# Side-chain swaps in an antibody Fv against tautomerase

The target is tautomerase: MPYVKVEITRDGTTQAQKEALIQAITDALSDILGKDPEKTFVTIAEINLTDWGIGGQSIAARRTPS

The starting Fv, with heavy chain (HC) and light chain (LC) each numbered sequentially: VH: QVQLQQPGAELVMPGASVKLSCKASGYTFTNDTLHWVKQRPGEGLEWIGEIVVSYAVSNDNQKFKGKATLTVDKSSSTAYMQLSSLTSEDSAVYYCARLGFDEYTGGFLDYWGQGTSVTVSS VL: DIQMTQSPSSLSASLGGKVTITCKASQDIDKFLAWYQHKPGKGPRLLIHYASTLHPGIPSRFSGSGSGRDYSFSISNLEPVDIATYYCLQSYGDFTFGAGTKLELK

In silico complex, binder last:
Amino acid sequence: MPYVKVEITRDGTTQAQKEALIQAITDALSDILGKDPEKTFVTIAEINLTDWGIGGQSIAARRTPS
Amino acid sequence: QVQLQQPGAELVMPGASVKLSCKASGYTFTNDTLHWVKQRPGEGLEWIGEIVVSYAVSNDNQKFKGKATLTVDKSSSTAYMQLSSLTSEDSAVYYCARLGFDEYTGGFLDYWGQGTSVTVSS
Amino acid sequence: DIQMTQSPSSLSASLGGKVTITCKASQDIDKFLAWYQHKPGKGPRLLIHYASTLHPGIPSRFSGSGSGRDYSFSISNLEPVDIATYYCLQSYGDFTFGAGTKLELK
Repeated sequence: MPYVKVEITRDGTTQAQKEALIQAITDALSDILGKDPEKTFVTIAEINLTDWGIGGQSIAARRTPS
Repeated sequence: QVQLQQPGAELVMPGASVKLSCKASGYTFTNDTLHWVKQRPGEGLEWIGEIVVSYAVSNDNQKFKGKATLTVDKSSSTAYMQLSSLTSEDSAVYYCARLGFDEYTGGFLDYWGQGTSVTVSS
Repeated sequence: DIQMTQSPSSLSASLGGKVTITCKASQDIDKFLAWYQHKPGKGPRLLIHYASTLHPGIPSRFSGSGSGRDYSFSISNLEPVDIATYYCLQSYGDFTFGAGTKLELK
């Protein structure tokens, strides 16, 4: 049974966008691999910009130029 | 240039339905999310809901469930909102707006239509 | 739903002056807040998003700040074209507007 975990930064993604993303991923697994949509699990986790690091700094720290 | 074109006015009968249009031009419609907003005379702005064009997936304000239905026609680059069972409470200006995105600062409604004034006759 | 409490509901100020409008959210909205100008007969105009980011083409006399639940919007060097109603909008959850602030010039 497919399980897909999507981790994205918290950047204002709307509920309709999340629903569309879940549908698109489920469809890809069905169309390409023949997986049953009713046995396909998709989770979306939003990670705060303070908790997502690049090169040893959080995205929040990198975005604060002044 | 980005434009959202809405008809200026609609006069409708109580109990009827009306389908409001929002025609997009100047950008790639199919990759977008559109929002609808209501303003009654002398009142503030009220969010109705949103629709992701590519999958025609909508999310509505709980207050408007059963009242508003959001759809899209990709071939004509037009979004629609149908209002059902019209009453005087539905007399308002209705705006469509495009969701702009910046990967660092998130989403915002950057381009708006001029609004359609809906009048429900008594 | 996330409630937005906008203050004041109306205000009067002099040309060349400065005004400040506030919005308080019912929960932390992580700077997902925008400010709009609305004039009769036109669609709203985006001024600021992400609490403090000035939208391209908007004069720098418009500014915003805040975090968490508490947000402020200011207009300096007021001009006659600034007569309008101003709204905050949160985009952290399902969108909600503040009640609006009507700006009048003395």

Every structure and every effect on binding described here is a computer prediction, not a measurement.

## HC E50T/V57L and LC Y50Q

HC Glu50 hydrogen-bonds to target Thr14 and the Ala16 backbone, HC Val57 rests against target Glu19 and Ala20, and LC Tyr50 grazes target Leu49. The mutant is predicted to bind much more weakly than the starting design, our reference. No reliable pose emerges, though threonine may be too short to keep the glutamate's bonds.

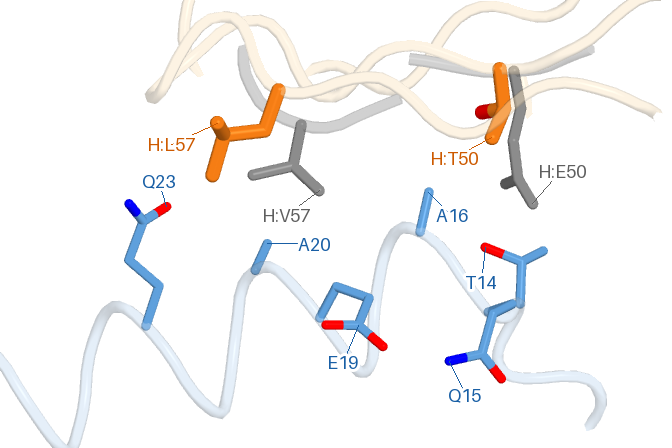
HC E50T/V57L overlaid on the reference pose near target Thr14, Ala16 and Ala20, with old side chains gray, new ones orange and target residues blue. These views use one predicted model apiece and draw its polar contacts as dashes; a bond that most other predictions lack is treated as absent in the text.

## HC V52I/Y55F/S58G

These CDR-H2 residues face a target helix: Val52 meets its Ala16, Gln17 and Ala20, Tyr55 its Gln23 and Ala24, and Ser58 just reaches its Ala16. The swaps are predicted to impair binding severely. With docking uncertain, no single cause can be assigned.

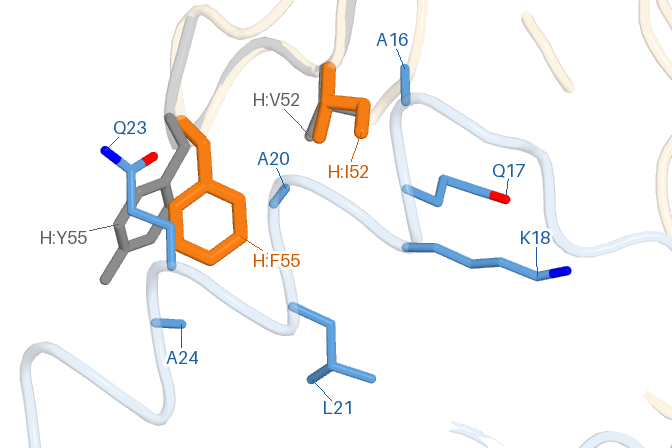
HC V52I/Y55F overlaid on the reference pose near target Ala16, Ala20 and Gln23.

## HC V52K/S58D and LC F95L

HC Val52 and Ser58 lie along the helix, while LC Phe95 leans on target Thr14. Much weaker binding is predicted, without a dependable pose. Placing a charged lysine against alanine methyl groups may be costly.

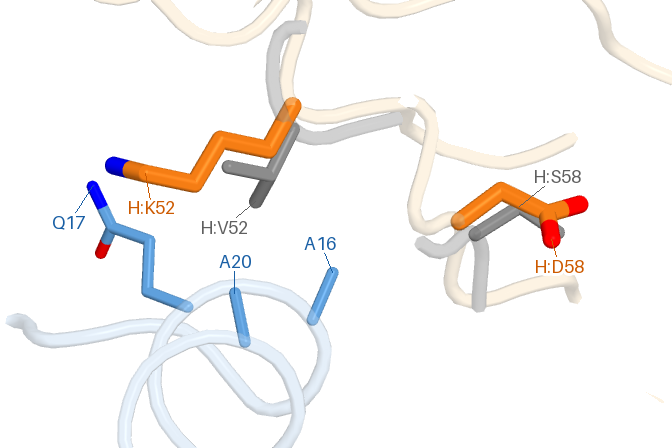
HC V52K/S58D overlaid on the reference pose near target Ala16, Gln17 and Ala20.

## HC G107T

Gly107, in CDR-H3, only skims Asp11 and Gly12 of a target loop. This swap is predicted to improve binding greatly, and the mutant becomes the reference. Threonine sits against Gly12 and hydrogen-bonds to its backbone. A target glycine leaves its main chain accessible, which probably suits a short side chain bearing both a hydroxyl and a methyl group.

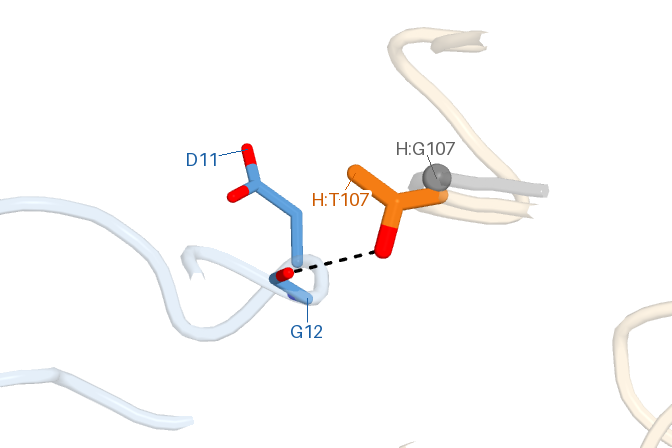
HC G107T beside target Asp11 and Gly12.

## HC Y55F/S58K/N59T

HC Tyr55 covers target Ala20, Gln23 and Ala24, HC Ser58 brushes target Ala16, and HC Asn59 contacts target Gln15 and Ala16. The mutant is predicted to bind far more weakly. Its placement is too uncertain to show why.

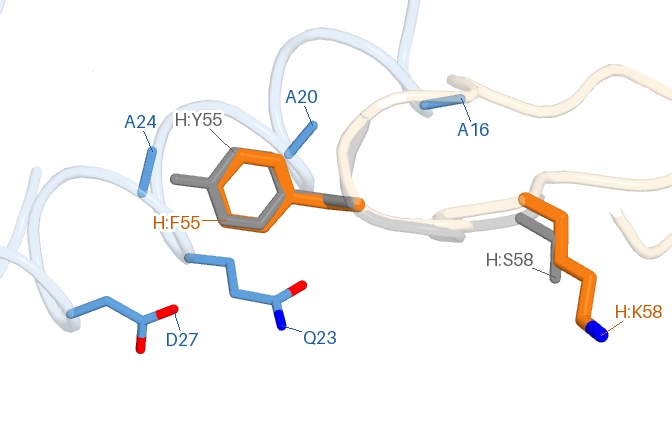
HC Y55F/S58K with target Ala16, Ala20, Gln23 and Asp27.

## LC S91L

Ser91, in CDR-L3, has no lasting contact with the target. Predicted binding is essentially unchanged, so the reference stays. Leucine makes no lasting contact either.

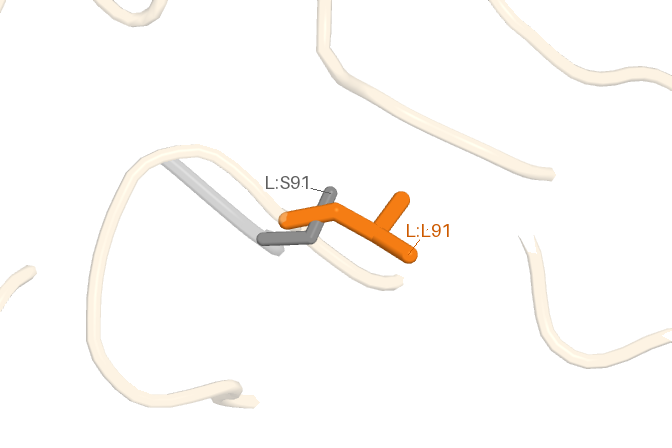
LC S91L, with no target residue near enough to draw.

## HC L99S

Leu99, in CDR-H3, lightly touches target Thr14 and Gln17. Serine is predicted to impair binding. It loses those contacts, while HC Glu50 loses its bond to the target's Ala16 backbone and HC Thr107 its packing on target Gly12. Leucine's bulk may support its neighbours.

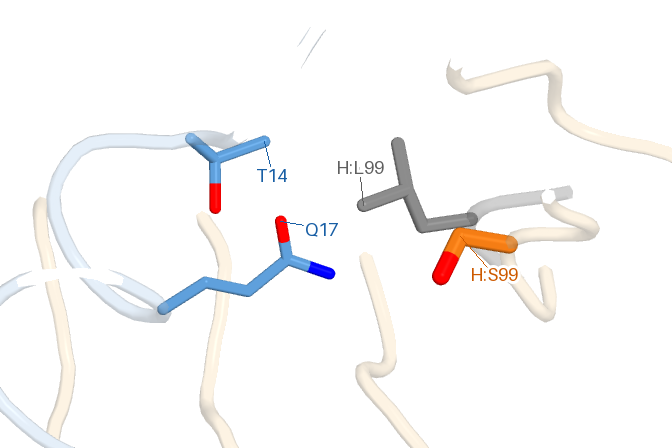
HC L99S near target Thr14 and Gln17.

## HC V52I/G106N/T107Y

HC Val52 sits on the helix, HC Gly106 grazes target Asp11, and HC Thr107 bonds to target Gly12. The mutant is predicted to bind much more weakly, and no trustworthy pose is found. Three enlarged side chains may crowd the interface.

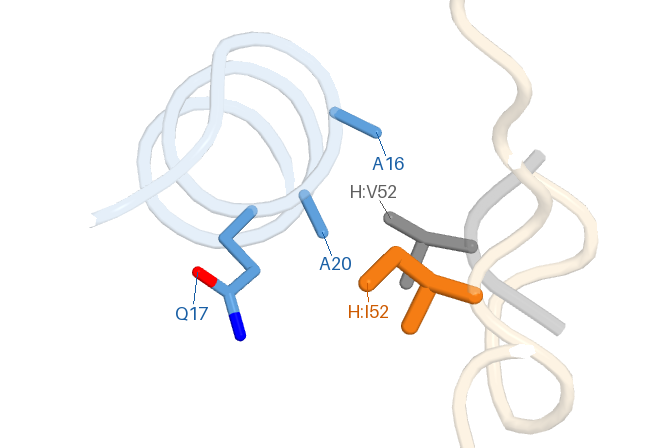
HC V52I against target Ala16, Gln17 and Ala20.

## HC T33E/V57L and LC Y92N

HC Thr33 skims target Gln17, HC Val57 contacts target Glu19 and Ala20, and LC Tyr92 just reaches target Arg10. Together the swaps are predicted to impair binding. HC Leu57 keeps valine's partners, LC Asn92 hydrogen-bonds to Arg10, and HC Glu33 bonds to target Thr14. However, HC Glu50 loses its packing on Thr14 and its bond to target Ala16, suggesting that the two glutamates compete.

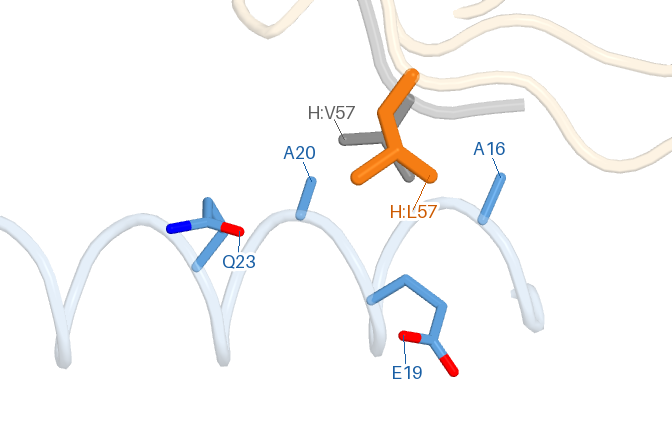
HC V57L beside target Glu19 and Ala20.

## HC Y55F/F101Y/G106P

HC Tyr55 lies on the helix, HC Phe101 rests on target Asp11, and HC Gly106 brushes that aspartate. Predicted binding weakens sharply. Phe55 keeps its helix contacts and Pro106 meets Asp11, but Tyr101 disengages and HC Glu50 loses its bond to target Ala16. Proline may distort CDR-H3, although the missing hydroxyl at 55 could also matter.

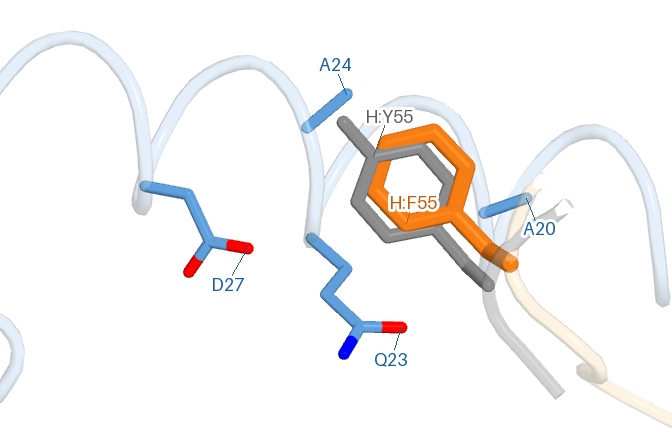
HC Y55F near target Ala20, Gln23, Ala24 and Asp27.

## LC D30S/F32I/Y92D

LC Asp30 and Tyr92 both graze target Arg10, and LC Phe32 spans target Arg10, Asp11 and Gly12. This mutant is predicted to bind more tightly and becomes the reference. Asp92 forms a salt bridge with Arg10, despite lying near the like-charged target Glu46. Ser30 settles against the arginine, Ile32 retains phenylalanine's partners, and the LC Asp28 backbone gains a hydrogen bond to Arg10. Surrounding this positive side chain plausibly explains the gain, though the swaps share the credit.

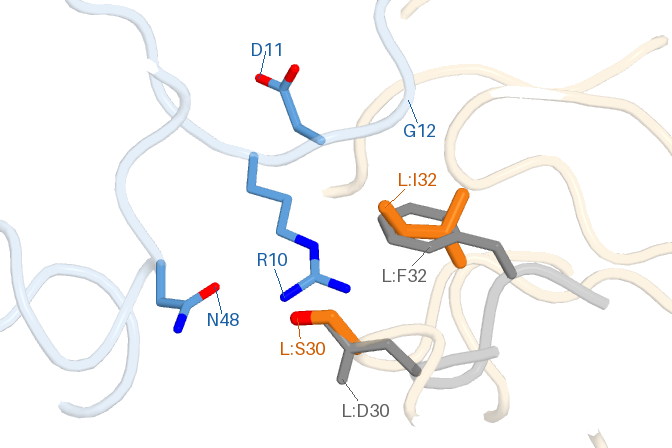
LC D30S/F32I beside target Arg10, Asp11 and Gly12.

## LC D92L

LC Asp92 supplies the salt bridge to target Arg10. With leucine, the Fv is predicted to bind more weakly. Leucine touches the arginine but cannot pair with its charge, and LC Asp28 and Ser30 lose their hold on it too. The bridge apparently positions Arg10 for these other partners.

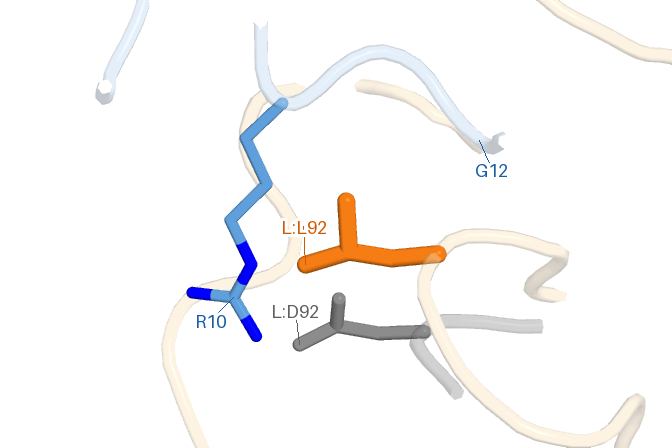
LC D92L near target Arg10 and Gly12.

## HC T105I and LC D28S/D92H

HC Thr105 brushes target Arg63, while the LC Asp28 backbone and LC Asp92 side chain hold target Arg10. The swaps are predicted to impair binding severely. Ile105 remains peripheral, Ser28 lets go, and His92 touches Arg10 without a salt bridge. Removing two negative charges near the arginine is a likely cause.

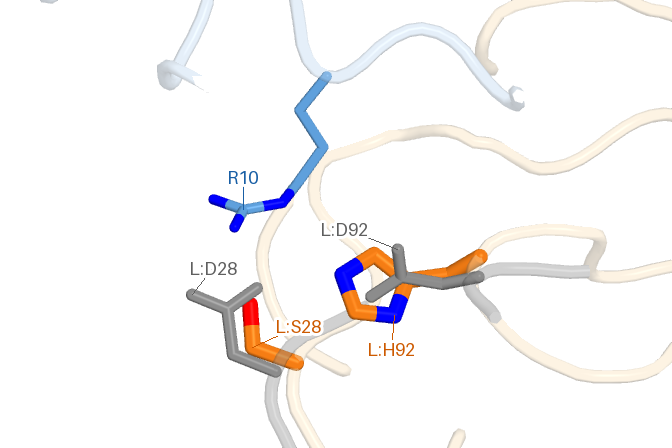
LC D28S/D92H around target Arg10.

## HC D32S/Y104G and LC S91L

HC Asp32 has no stable target contact, HC Tyr104 bonds to target Arg63 through its backbone, and LC Ser91 skims target Gly12. Tighter binding is predicted, making this mutant the reference. Gly104 keeps the backbone bond, which needs no ring, and the other two swaps add no contacts. LC Ser30 gains a hydrogen bond to target Arg10 and HC Phe101 meets target Asp11, but HC Thr107 loses its bond to Gly12. These shifts do not clearly explain the gain.

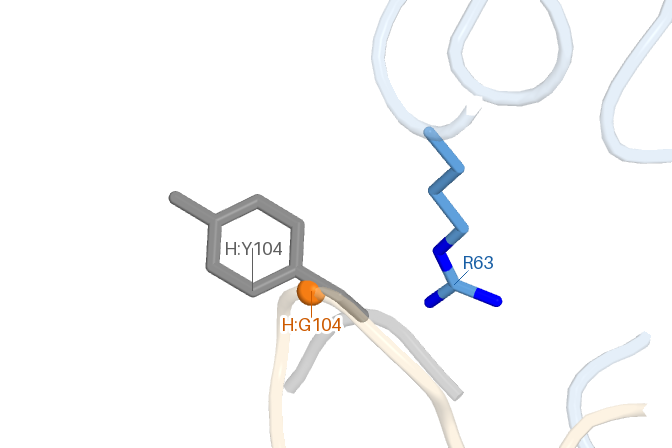
HC Y104G beside target Arg63.

## HC E50Y/G106T and LC S30Q

HC Glu50 bonds to target Thr14 and Ala16, HC Gly106 grazes target Asp11 and Arg63, and LC Ser30 bonds to target Arg10. The mutant is predicted to bind far more weakly and finds no convincing pose. Tyrosine may be unable to reproduce the glutamate's hydrogen bonds, but the other swaps could contribute.

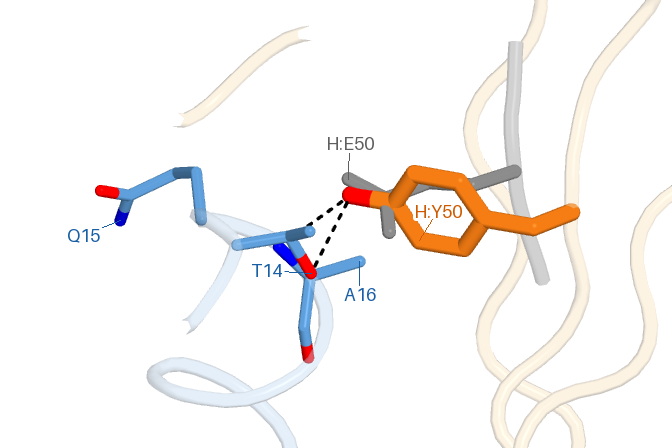
HC E50Y near target Thr14, Gln15 and Ala16.

## LC S30D/I32Y/D92Y

LC Ser30 and Asp92 grip target Arg10, and LC Ile32 lies across target Arg10, Asp11 and Gly12. A large loss of binding is predicted. Tyr32 bonds to the Arg10 backbone, but Asp30 scarcely reaches the arginine, Tyr92 offers no salt bridge, and the LC Asp28 bond disappears. Dismantling this polar network probably outweighs the new bond.

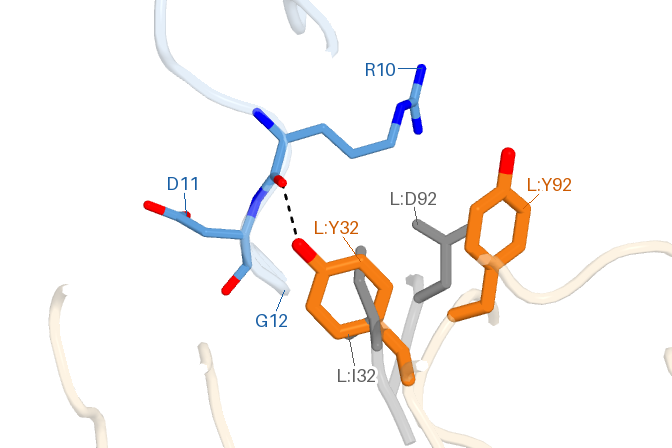
LC I32Y/D92Y with target Arg10, Asp11 and Gly12.

## LC I32Y

Here only LC Ile32, which covers target Arg10 through Gly12, is replaced. Tyrosine is predicted to impair binding. It again bonds to the Arg10 backbone but leaves Gly12. Also lost are the backbone bonds from LC Asp28 to Arg10 and from HC Glu103 to target Arg63, along with LC Tyr50's contact with target Leu49. The long phenolic side chain may nudge the partners out of alignment.

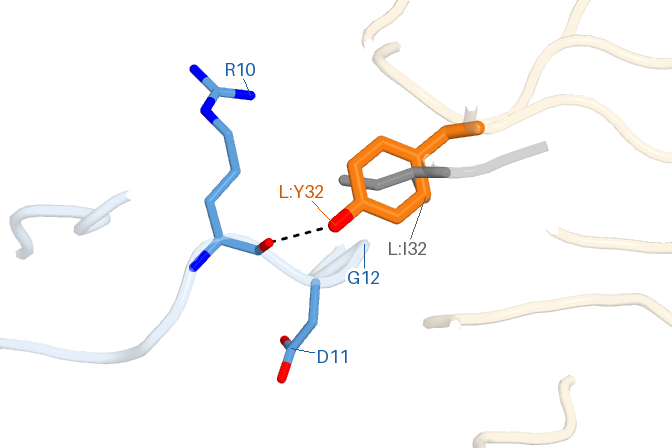
LC I32Y against target Arg10, Asp11 and Gly12.

## The resulting Fv

The best design carries HC D32S/Y104G/G107T and LC D30S/F32I/S91L/Y92D: VH: QVQLQQPGAELVMPGASVKLSCKASGYTFTNSTLHWVKQRPGEGLEWIGEIVVSYAVSNDNQKFKGKATLTVDKSSSTAYMQLSSLTSEDSAVYYCARLGFDEGTGTFLDYWGQGTSVTVSS VL: DIQMTQSPSSLSASLGGKVTITCKASQDISKILAWYQHKPGKGPRLLIHYASTLHPGIPSRFSGSGSGRDYSFSISNLEPVDIATYYCLQLDGDFTFGAGTKLELK

It is predicted to bind much more tightly than the starting Fv, with moderate confidence in the modelled interface.

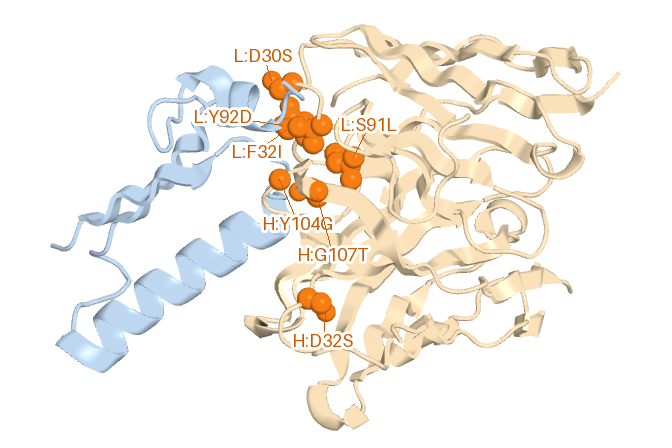
The final complex, with the target pale blue, the Fv pale orange and the changed side chains as orange spheres.

## What tautomerase asks of a binder

At the target's Arg10 to Gly12 loop, the predictions favor threonine at HC 107 for packing and backbone hydrogen bonding, and aspartate at LC 92 to pair with Arg10. LC Ser30 and the LC Asp28 backbone complete the hold on that arginine, and isoleucine is preferred to tyrosine at LC 32. Target Arg63 is bound through the backbone of HC 103 and 104, and glycine suffices at 104.

At target Thr14 and the following helix, the predictions favor keeping HC Glu50 for hydrogen bonds and HC Leu99 for support. HC Val52, Val57 and Asn59 fit the alanine-rich surface, and HC Tyr55 both covers it and hydrogen-bonds to target Asp27. Every mutant altering this CDR-H2 face is predicted to bind more weakly, although each carries several swaps.

The predictions argue against removing the charge at LC 92 or shrinking HC 99 to serine and, less certainly, against enlarging HC Gly106 or adding a second glutamate near HC Glu50. Above all, they disfavor new contacts gained at the expense of the existing hydrogen-bond network.